# A minibinder for a phosphate/phosphite/phosphonate-binding protein

The binder covers a largely hydrophobic surface where a helix rich in aromatic residues meets several strands, with loops and charged side chains around the rim. This surface belongs to a phosphate/phosphite/phosphonate ABC transporter substrate-binding protein from Flavobacteriales, and the sequence shown may be one domain of it.

Target: MKYIIISFLLSVLFIFQGTTHAQNLVPVESTIEHADKLRPCLLVYVDPEPKTLKKAWRDFLKEKYDFKLKGIGFLSNKDVLSAKKVTLPAISPNALDFYTEIVPDANGSQMKVFASYG

Starting design, a helical minibinder of 70 residues: MSKEEAKKAYEELSEKYKKLRAEGKEDEAEEVLVEMIELQIILLGKPGGFMDKVEEEERERKRKRKRKRK

Folding the sequences together gives this model.
Amino acid sequence: MKYIIISFLLSVLFIFQGTTHAQNLVPVESTIEHADKLRPCLLVYVDPEPKTLKKAWRDFLKEKYDFKLKGIGFLSNKDVLSAKKVTLPAISPNALDFYTEIVPDANGSQMKVFASYG
Amino acid sequence: MSKEEAKKAYEELSEKYKKLRAEGKEDEAEEVLVEMIELQIILLGKPGGFMDKVEEEERERKRKRKRKRK
């Protein structure tokens, strides 16, 4: 009797964990429609919910690259976050507009990162 | 670091992240997540990556400006 109950609880935990792990944690090249254009982007699926991911991404970009990602807030919870006319030395010596789309996915968030020169 | 090396590093960090989450080590998992996100920025700048397409779009914009001056 006791082993049956313990086995059932362990089975429930195993099933729950086994169904939530993503196959798409590898960034791939994709496209996004932005400003009436189909633009190239990097697409990745990650586990955190959009609100958590947006905060972590904003804080990281501010700390590492000293720019502020706009579109996060109680009145401005946008799917496409932006930082205009910023310099990201790892990707370009020139100022560019940096964008990140973060939307809900079944297992967390879908994240698309792209940039343009204005 | 090459584009292939960065993709491999991301995959390795992704497995480490999953393991840390499953073990309930959330603080350690968030440190790995930040590193995974940084690798996306690095991938943007590698040869054959996303920025090659962005640079091509900017060259096309410059050609259109030159035509208008004529």

All structures and outcomes here are computed predictions, and measured binding could differ. Each variant is made from and compared with the parent, the best design so far.

## Binder helices 2 and 3 along the target's helix and strands

Q: Binder E38 rests against target F60 and forms a salt bridge with target K64. What does E38->P do?

A: Predicted affinity falls sharply, and the binder cannot be placed reliably. Proline removes the charge and cannot donate a backbone hydrogen bond, so it probably distorts helix 2 as well.

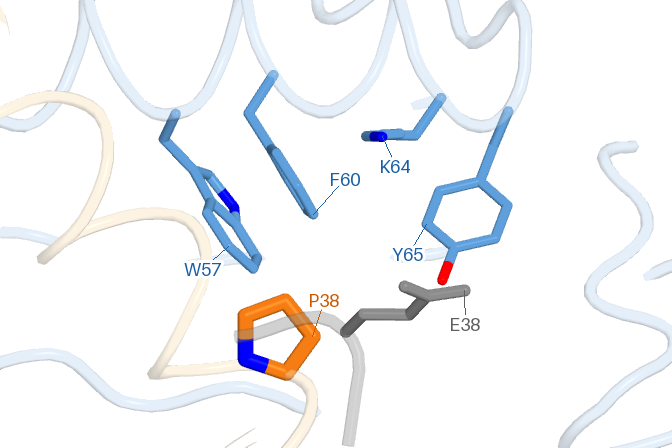
E38->P, with the old side chain in gray, the new one in orange, and target W57, F60, K64 and Y65 in blue. Here and below, any dashes link polar atoms that lie close in one sampled model; only those that persist from model to model count as bonds in the text.

Q: What about K18->R, E38->Q and E55->S together? K18 grazes target H21 and A22, E38 pairs with target K64, and E55 hydrogen-bonds to target Y117.

A: The variant ranks lower and has no dependable binding position. Glutamine cannot keep the salt bridge and serine may be too short to reach Y117, but their effects cannot be separated.

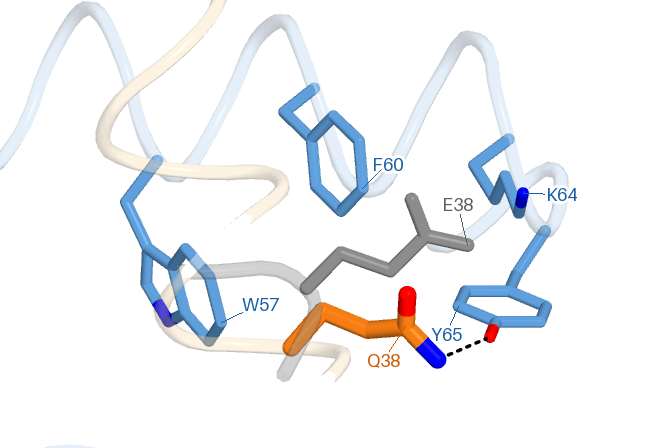
E38->Q beside target W57, F60, K64 and Y65.

Q: Binder V34 and E38 both touch target F60, while binder E57 pairs with target K37. How do V34->I, E38->F and E57->A fare?

A: They are predicted to be deleterious, and the binder's placement is uncertain. The added hydrophobic bulk presumably fails to make up for the acidic partners of target K64 and K37.

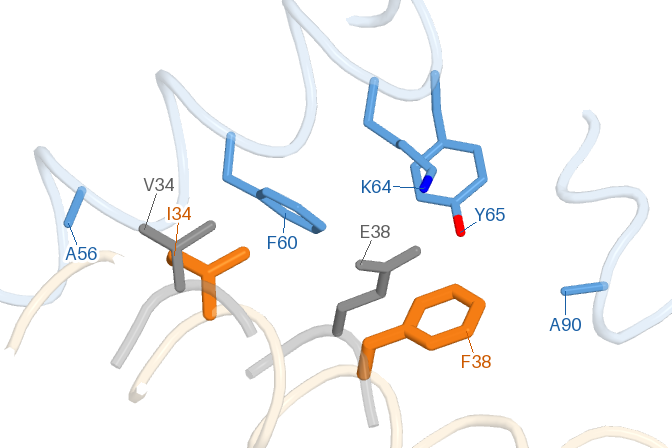
E38->F and V34->I, overlaid on the parent's pose, near target A56, F60, K64 and Y65.

Q: What follows from V34->N, E38->R and E55->D, which alter the residues meeting target F60, K64 and Y117?

A: Predicted affinity falls, and no clear arrangement emerges. Arginine may repel target K64, and aspartate has less reach toward Y117, though no single change can be blamed.

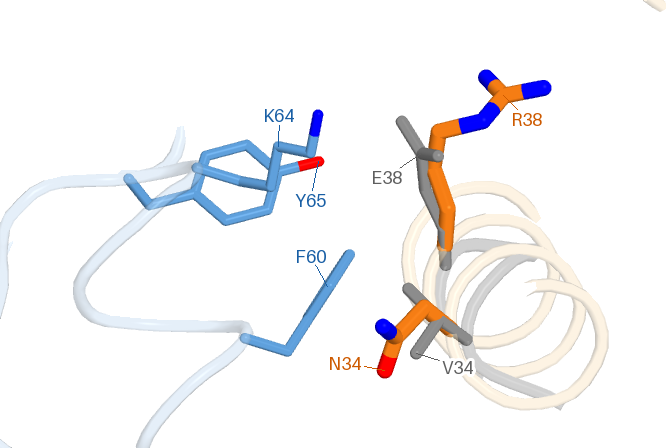
E38->R and V34->N beside target F60, K64 and Y65.

Q: Binder L44 lies against target L42, G45 skims target A90 and I91, and E55 bonds to target Y117. What do L44->I, G45->F and E55->L bring?

A: The set is predicted to be harmful and leaves the pose in doubt. Phenylalanine may not fit where glycine sits, and leucine cannot supply the hydrogen bond.

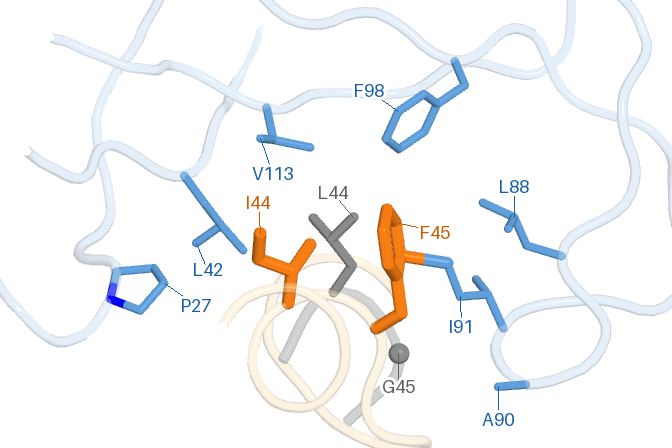
L44->I and G45->F among target L42, L88, A90, I91 and F98.

Q: Binder Q40 only brushes target P27, L42, V44 and M111, and F50 leans on target C41 and F114. What happens with Q40->L and F50->I?

A: Predicted affinity rises greatly, and this variant becomes the parent. L40 packs against the residues that glutamine brushed, and I50 meets target E29, P40 and C41. Binder L44 also gains target F98, and binder E57 gains target P40. Leucine likely suits this nonpolar patch better than an amide, which is costly to bury, although I50 may share the credit.

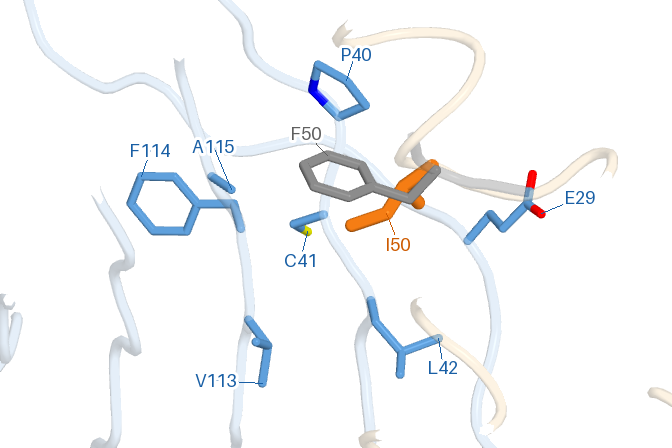
F50->I among target E29, P40, C41 and F114.

Q: Binder M36 lightly touches target V46, and E57 now sits against target P40. How do M36->R and E57->D compare?

A: The variant is inferior by the score. R36 forms a salt bridge with target D47, and binder Y10 and E38 gain target L25 and K64, respectively, but D57 hardly reaches target K37 or P40. Exposed salt bridges often yield little, and here they may not offset the lost packing.

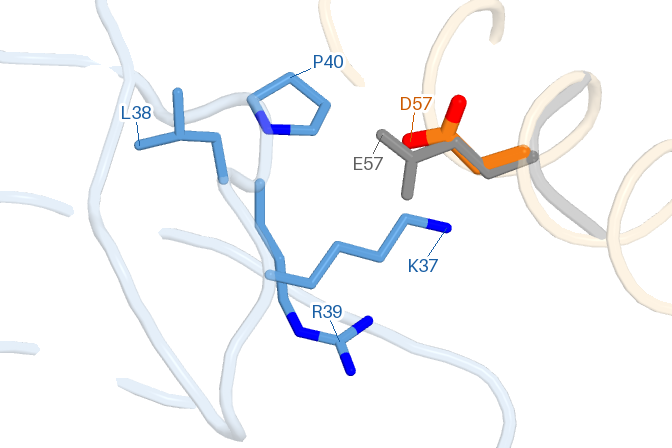
E57->D beside target K37, L38, R39 and P40.

## The start of binder helix 2

Q: Binder L33 nestles against target P48 and A56. What is the effect of L33->H?

A: The variant ranks far lower, with no trustworthy pose. A polar ring is probably a poor substitute for leucine against these small nonpolar residues.

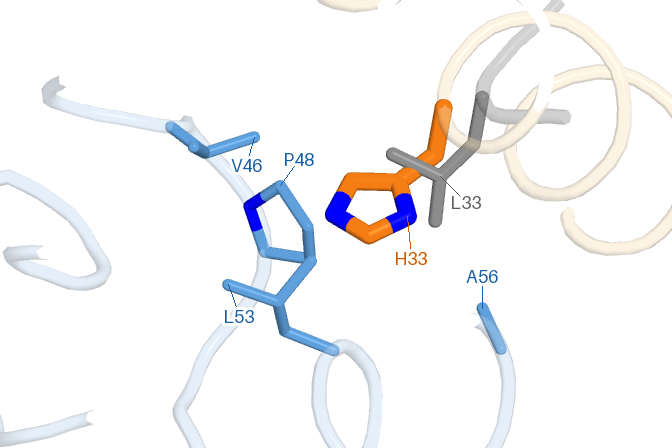
L33->H, overlaid on the parent's pose, near target V46, P48, L53 and A56.

Q: In this parent, binder V34 makes only glancing contact with target F60. What does V34->N do alone?

A: It is predicted to be beneficial and is carried forward. N34 merely grazes target A56 and F60, which does not explain the gain. The effect may be indirect, since binder E38 gains a salt bridge to target K64 and binder L44 reaches target I91. The earlier loss involving V34->N therefore probably reflects its companion changes or the different parent.

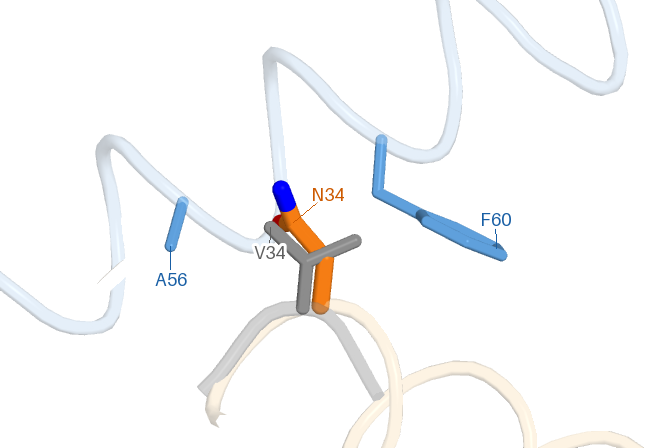
V34->N beside target A56 and F60.

Q: Binder V32 has no consistent contact with the target. How does V32->A fare?

A: The change is predicted to be neutral, and the parent stays. A32 is likewise out of contact, which probably explains the tolerance. Elsewhere, binder L40 gains packing with target M111, while binder I41 loses target F60.

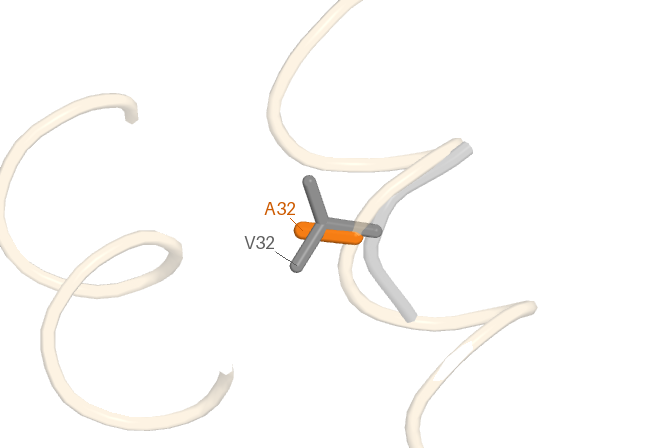
V32->A, with no target residue near enough to draw.

## Around the target's aromatic helix

Q: Binder K3 pairs with target E29, S14 brushes target L25, and I37 lies on target A56, W57 and F60. What comes of K3->I, S14->A and I37->F?

A: The variant ranks higher and becomes the parent. I3 makes no lasting contact, A14 settles against target L25, and F37 adds target L53 to the isoleucine's partners. Binder K18 gains a salt bridge to target D47, N34 packing with target F60, and E38 a hydrogen bond to target Y65. Meanwhile, binder L33 loses target P48 and A56, and L44 loses target I91. The ring may fill its site better, and alanine favors helices, but neither is tested alone.

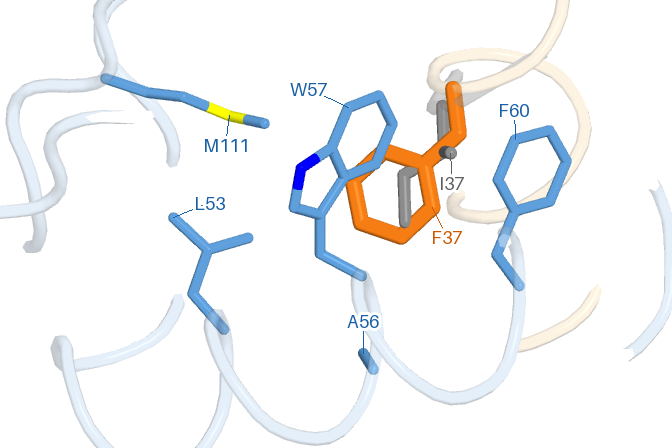
I37->F among target L53, A56, W57, F60 and M111.

Q: Binder F37 spans target L53, A56, W57 and F60, K53 meets target E29 and P40, and E55 bonds to target Y117. What about F37->L, K53->H and E55->F?

A: Predicted affinity falls steeply. L37 misses target L53, H53 loses the salt bridge to E29, and F55 touches target S92 and Y117 without a hydrogen bond. Binder E38 also loses its bond to target Y65. New packing against target I91 and A115 apparently cannot repay these combined losses.

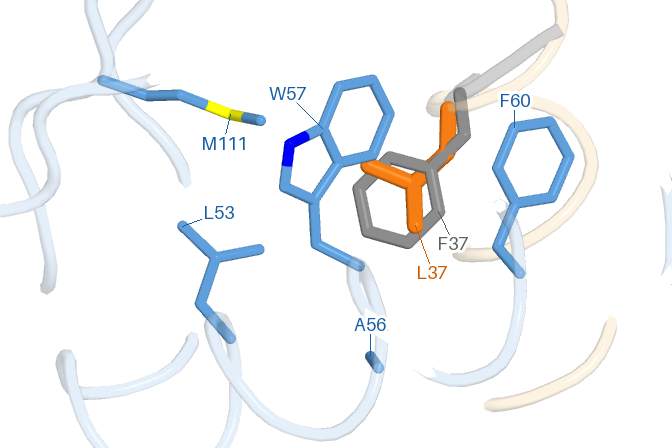
F37->L among target L53, A56, W57, F60 and M111.

Q: Binder F37 covers the aromatic helix, E38 meets target F60 and Y65, and L40 contacts target P27, L42, V44 and M111. What do F37->D, E38->R and L40->Q do?

A: They are predicted to be highly deleterious. The binder adopts a different pose, with D37 paired to target K37, R38 skimming target E29 and P40, and Q40 bonded to the backbone of target A115. Making the central residues polar likely removes what anchors the parent's arrangement.

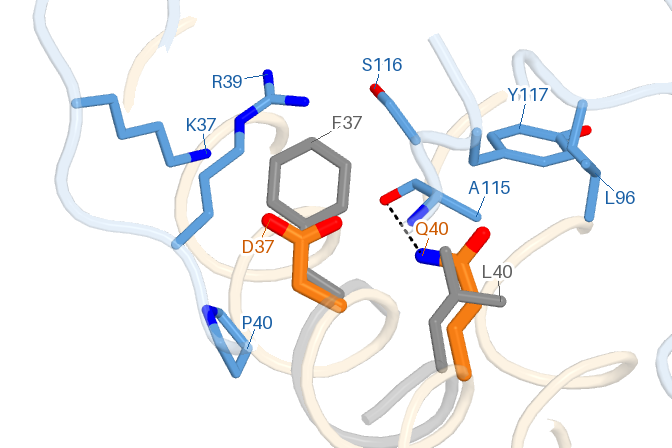
F37->D and L40->Q, with the parent overlaid on the new pose, near target K37, P40, A115 and S116.

## The target's loops and neighboring side chains

Q: Binder Y10 lies across target L25, P27 and V44, and E11 touches target V26. How do Y10->A and E11->Q fare?

A: The variant is far inferior by the score. A10 retains only P27, while Q11 still touches V26. Binder K7 loses its hydrogen bond to the backbone of target P27, and packing shifts elsewhere. Removal of the tyrosine ring is the likelier cause, though it is not isolated.

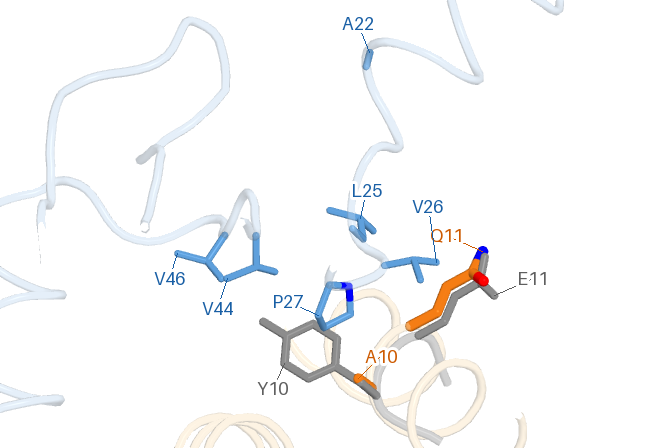
Y10->A and E11->Q near target L25, V26, P27 and V44.

Q: Binder I41 sits among target W57, F60 and Y65, and E55 bonds to target Y117. What results from I41->D and E55->K?

A: The pair is predicted to be very harmful. D41 gains a salt bridge to target K64 and a hydrogen bond to Y65 but loses W57, and K55 scarcely meets Y117. Binder L40 and L44 also lose some packing. Burying a carboxylate among aromatic rings may cost more than its new bonds return.

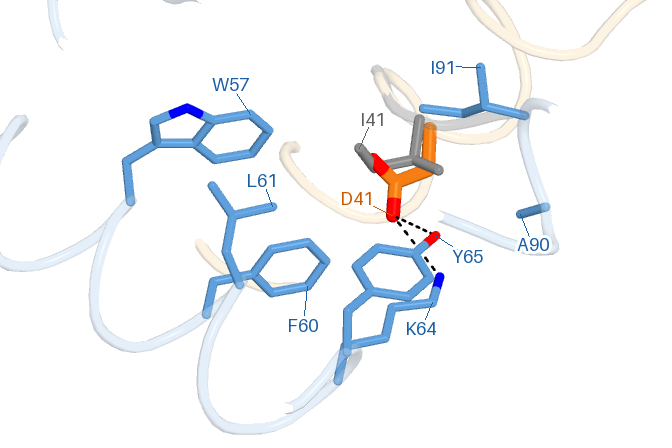
I41->D among target W57, F60, K64 and Y65.

Q: Binder K7 touches target V26 and bonds to the backbone of target P27, while G45 skims target A90 and I91. What happens with K7->F and G45->M?

A: The variant ranks much lower. F7 contacts V26 and P27 without the hydrogen bond, and M45 reaches target L88 and I91. Although other packing appears, binder E38 loses its bond to target Y65 and binder L40 loses target L42. Bulk at position 45 may displace helix 2, as it might with G45->F, but the lost lysine bond could matter as much.

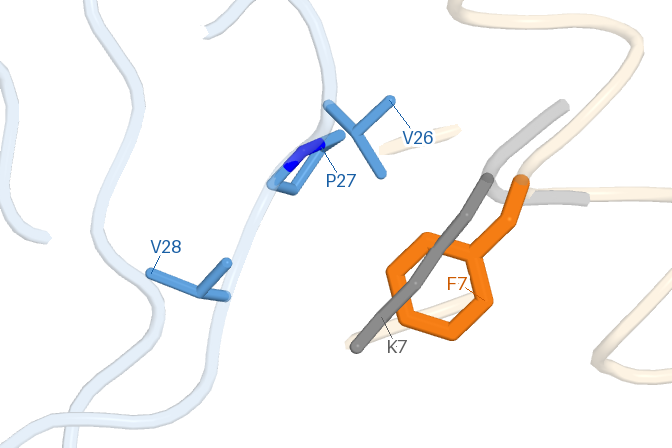
K7->F beside target V26, P27 and V28.

## The whole interface

The best design carries K3->I, S14->A, V34->N, I37->F, Q40->L and F50->I. It ranks far higher than the start, and its interface is predicted with confidence.

Final design: MSIEEAKKAYEELAEKYKKLRAEGKEDEAEEVLNEMFELLIILLGKPGGIMDKVEEEERERKRKRKRKRK

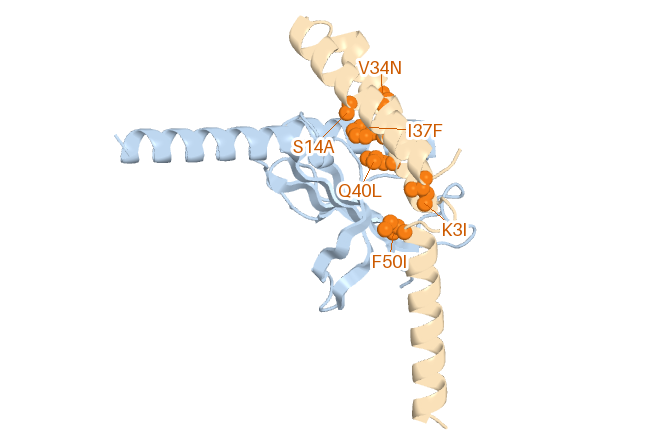
The final complex, with the target pale blue, the binder pale orange and side chains that differ from the start as orange spheres.

The predictions favor a hydrophobic center on binder helix 2. F37 and I41 face the target's aromatic helix, while L40, L43 and L44 gather around target L42. Helix 1 contributes aromatic Y10 and small A14 against target L25, and helix 3 places aliphatic I50 against target P40 and C41.

At the rim, they favor long polar side chains matched to their partners: binder K7 with the backbone of target P27, K18 with target D47, E38 with target Y65 or K64, K53 with target E29, and E55 with target Y117. Asparagine is preferred to valine at binder position 34 when tested alone, and position 32 tolerates alanine.

They disfavor proline at binder position 38 and histidine at 33. Grouped changes also argue, less directly, against charged or polar residues at 37, 40 and 41, bulk at 45, removing the ring at 10, and replacing the glutamates at 38 and 55. Variants that gain a salt bridge while giving up nonpolar packing around the center or rim generally have lower predicted affinity.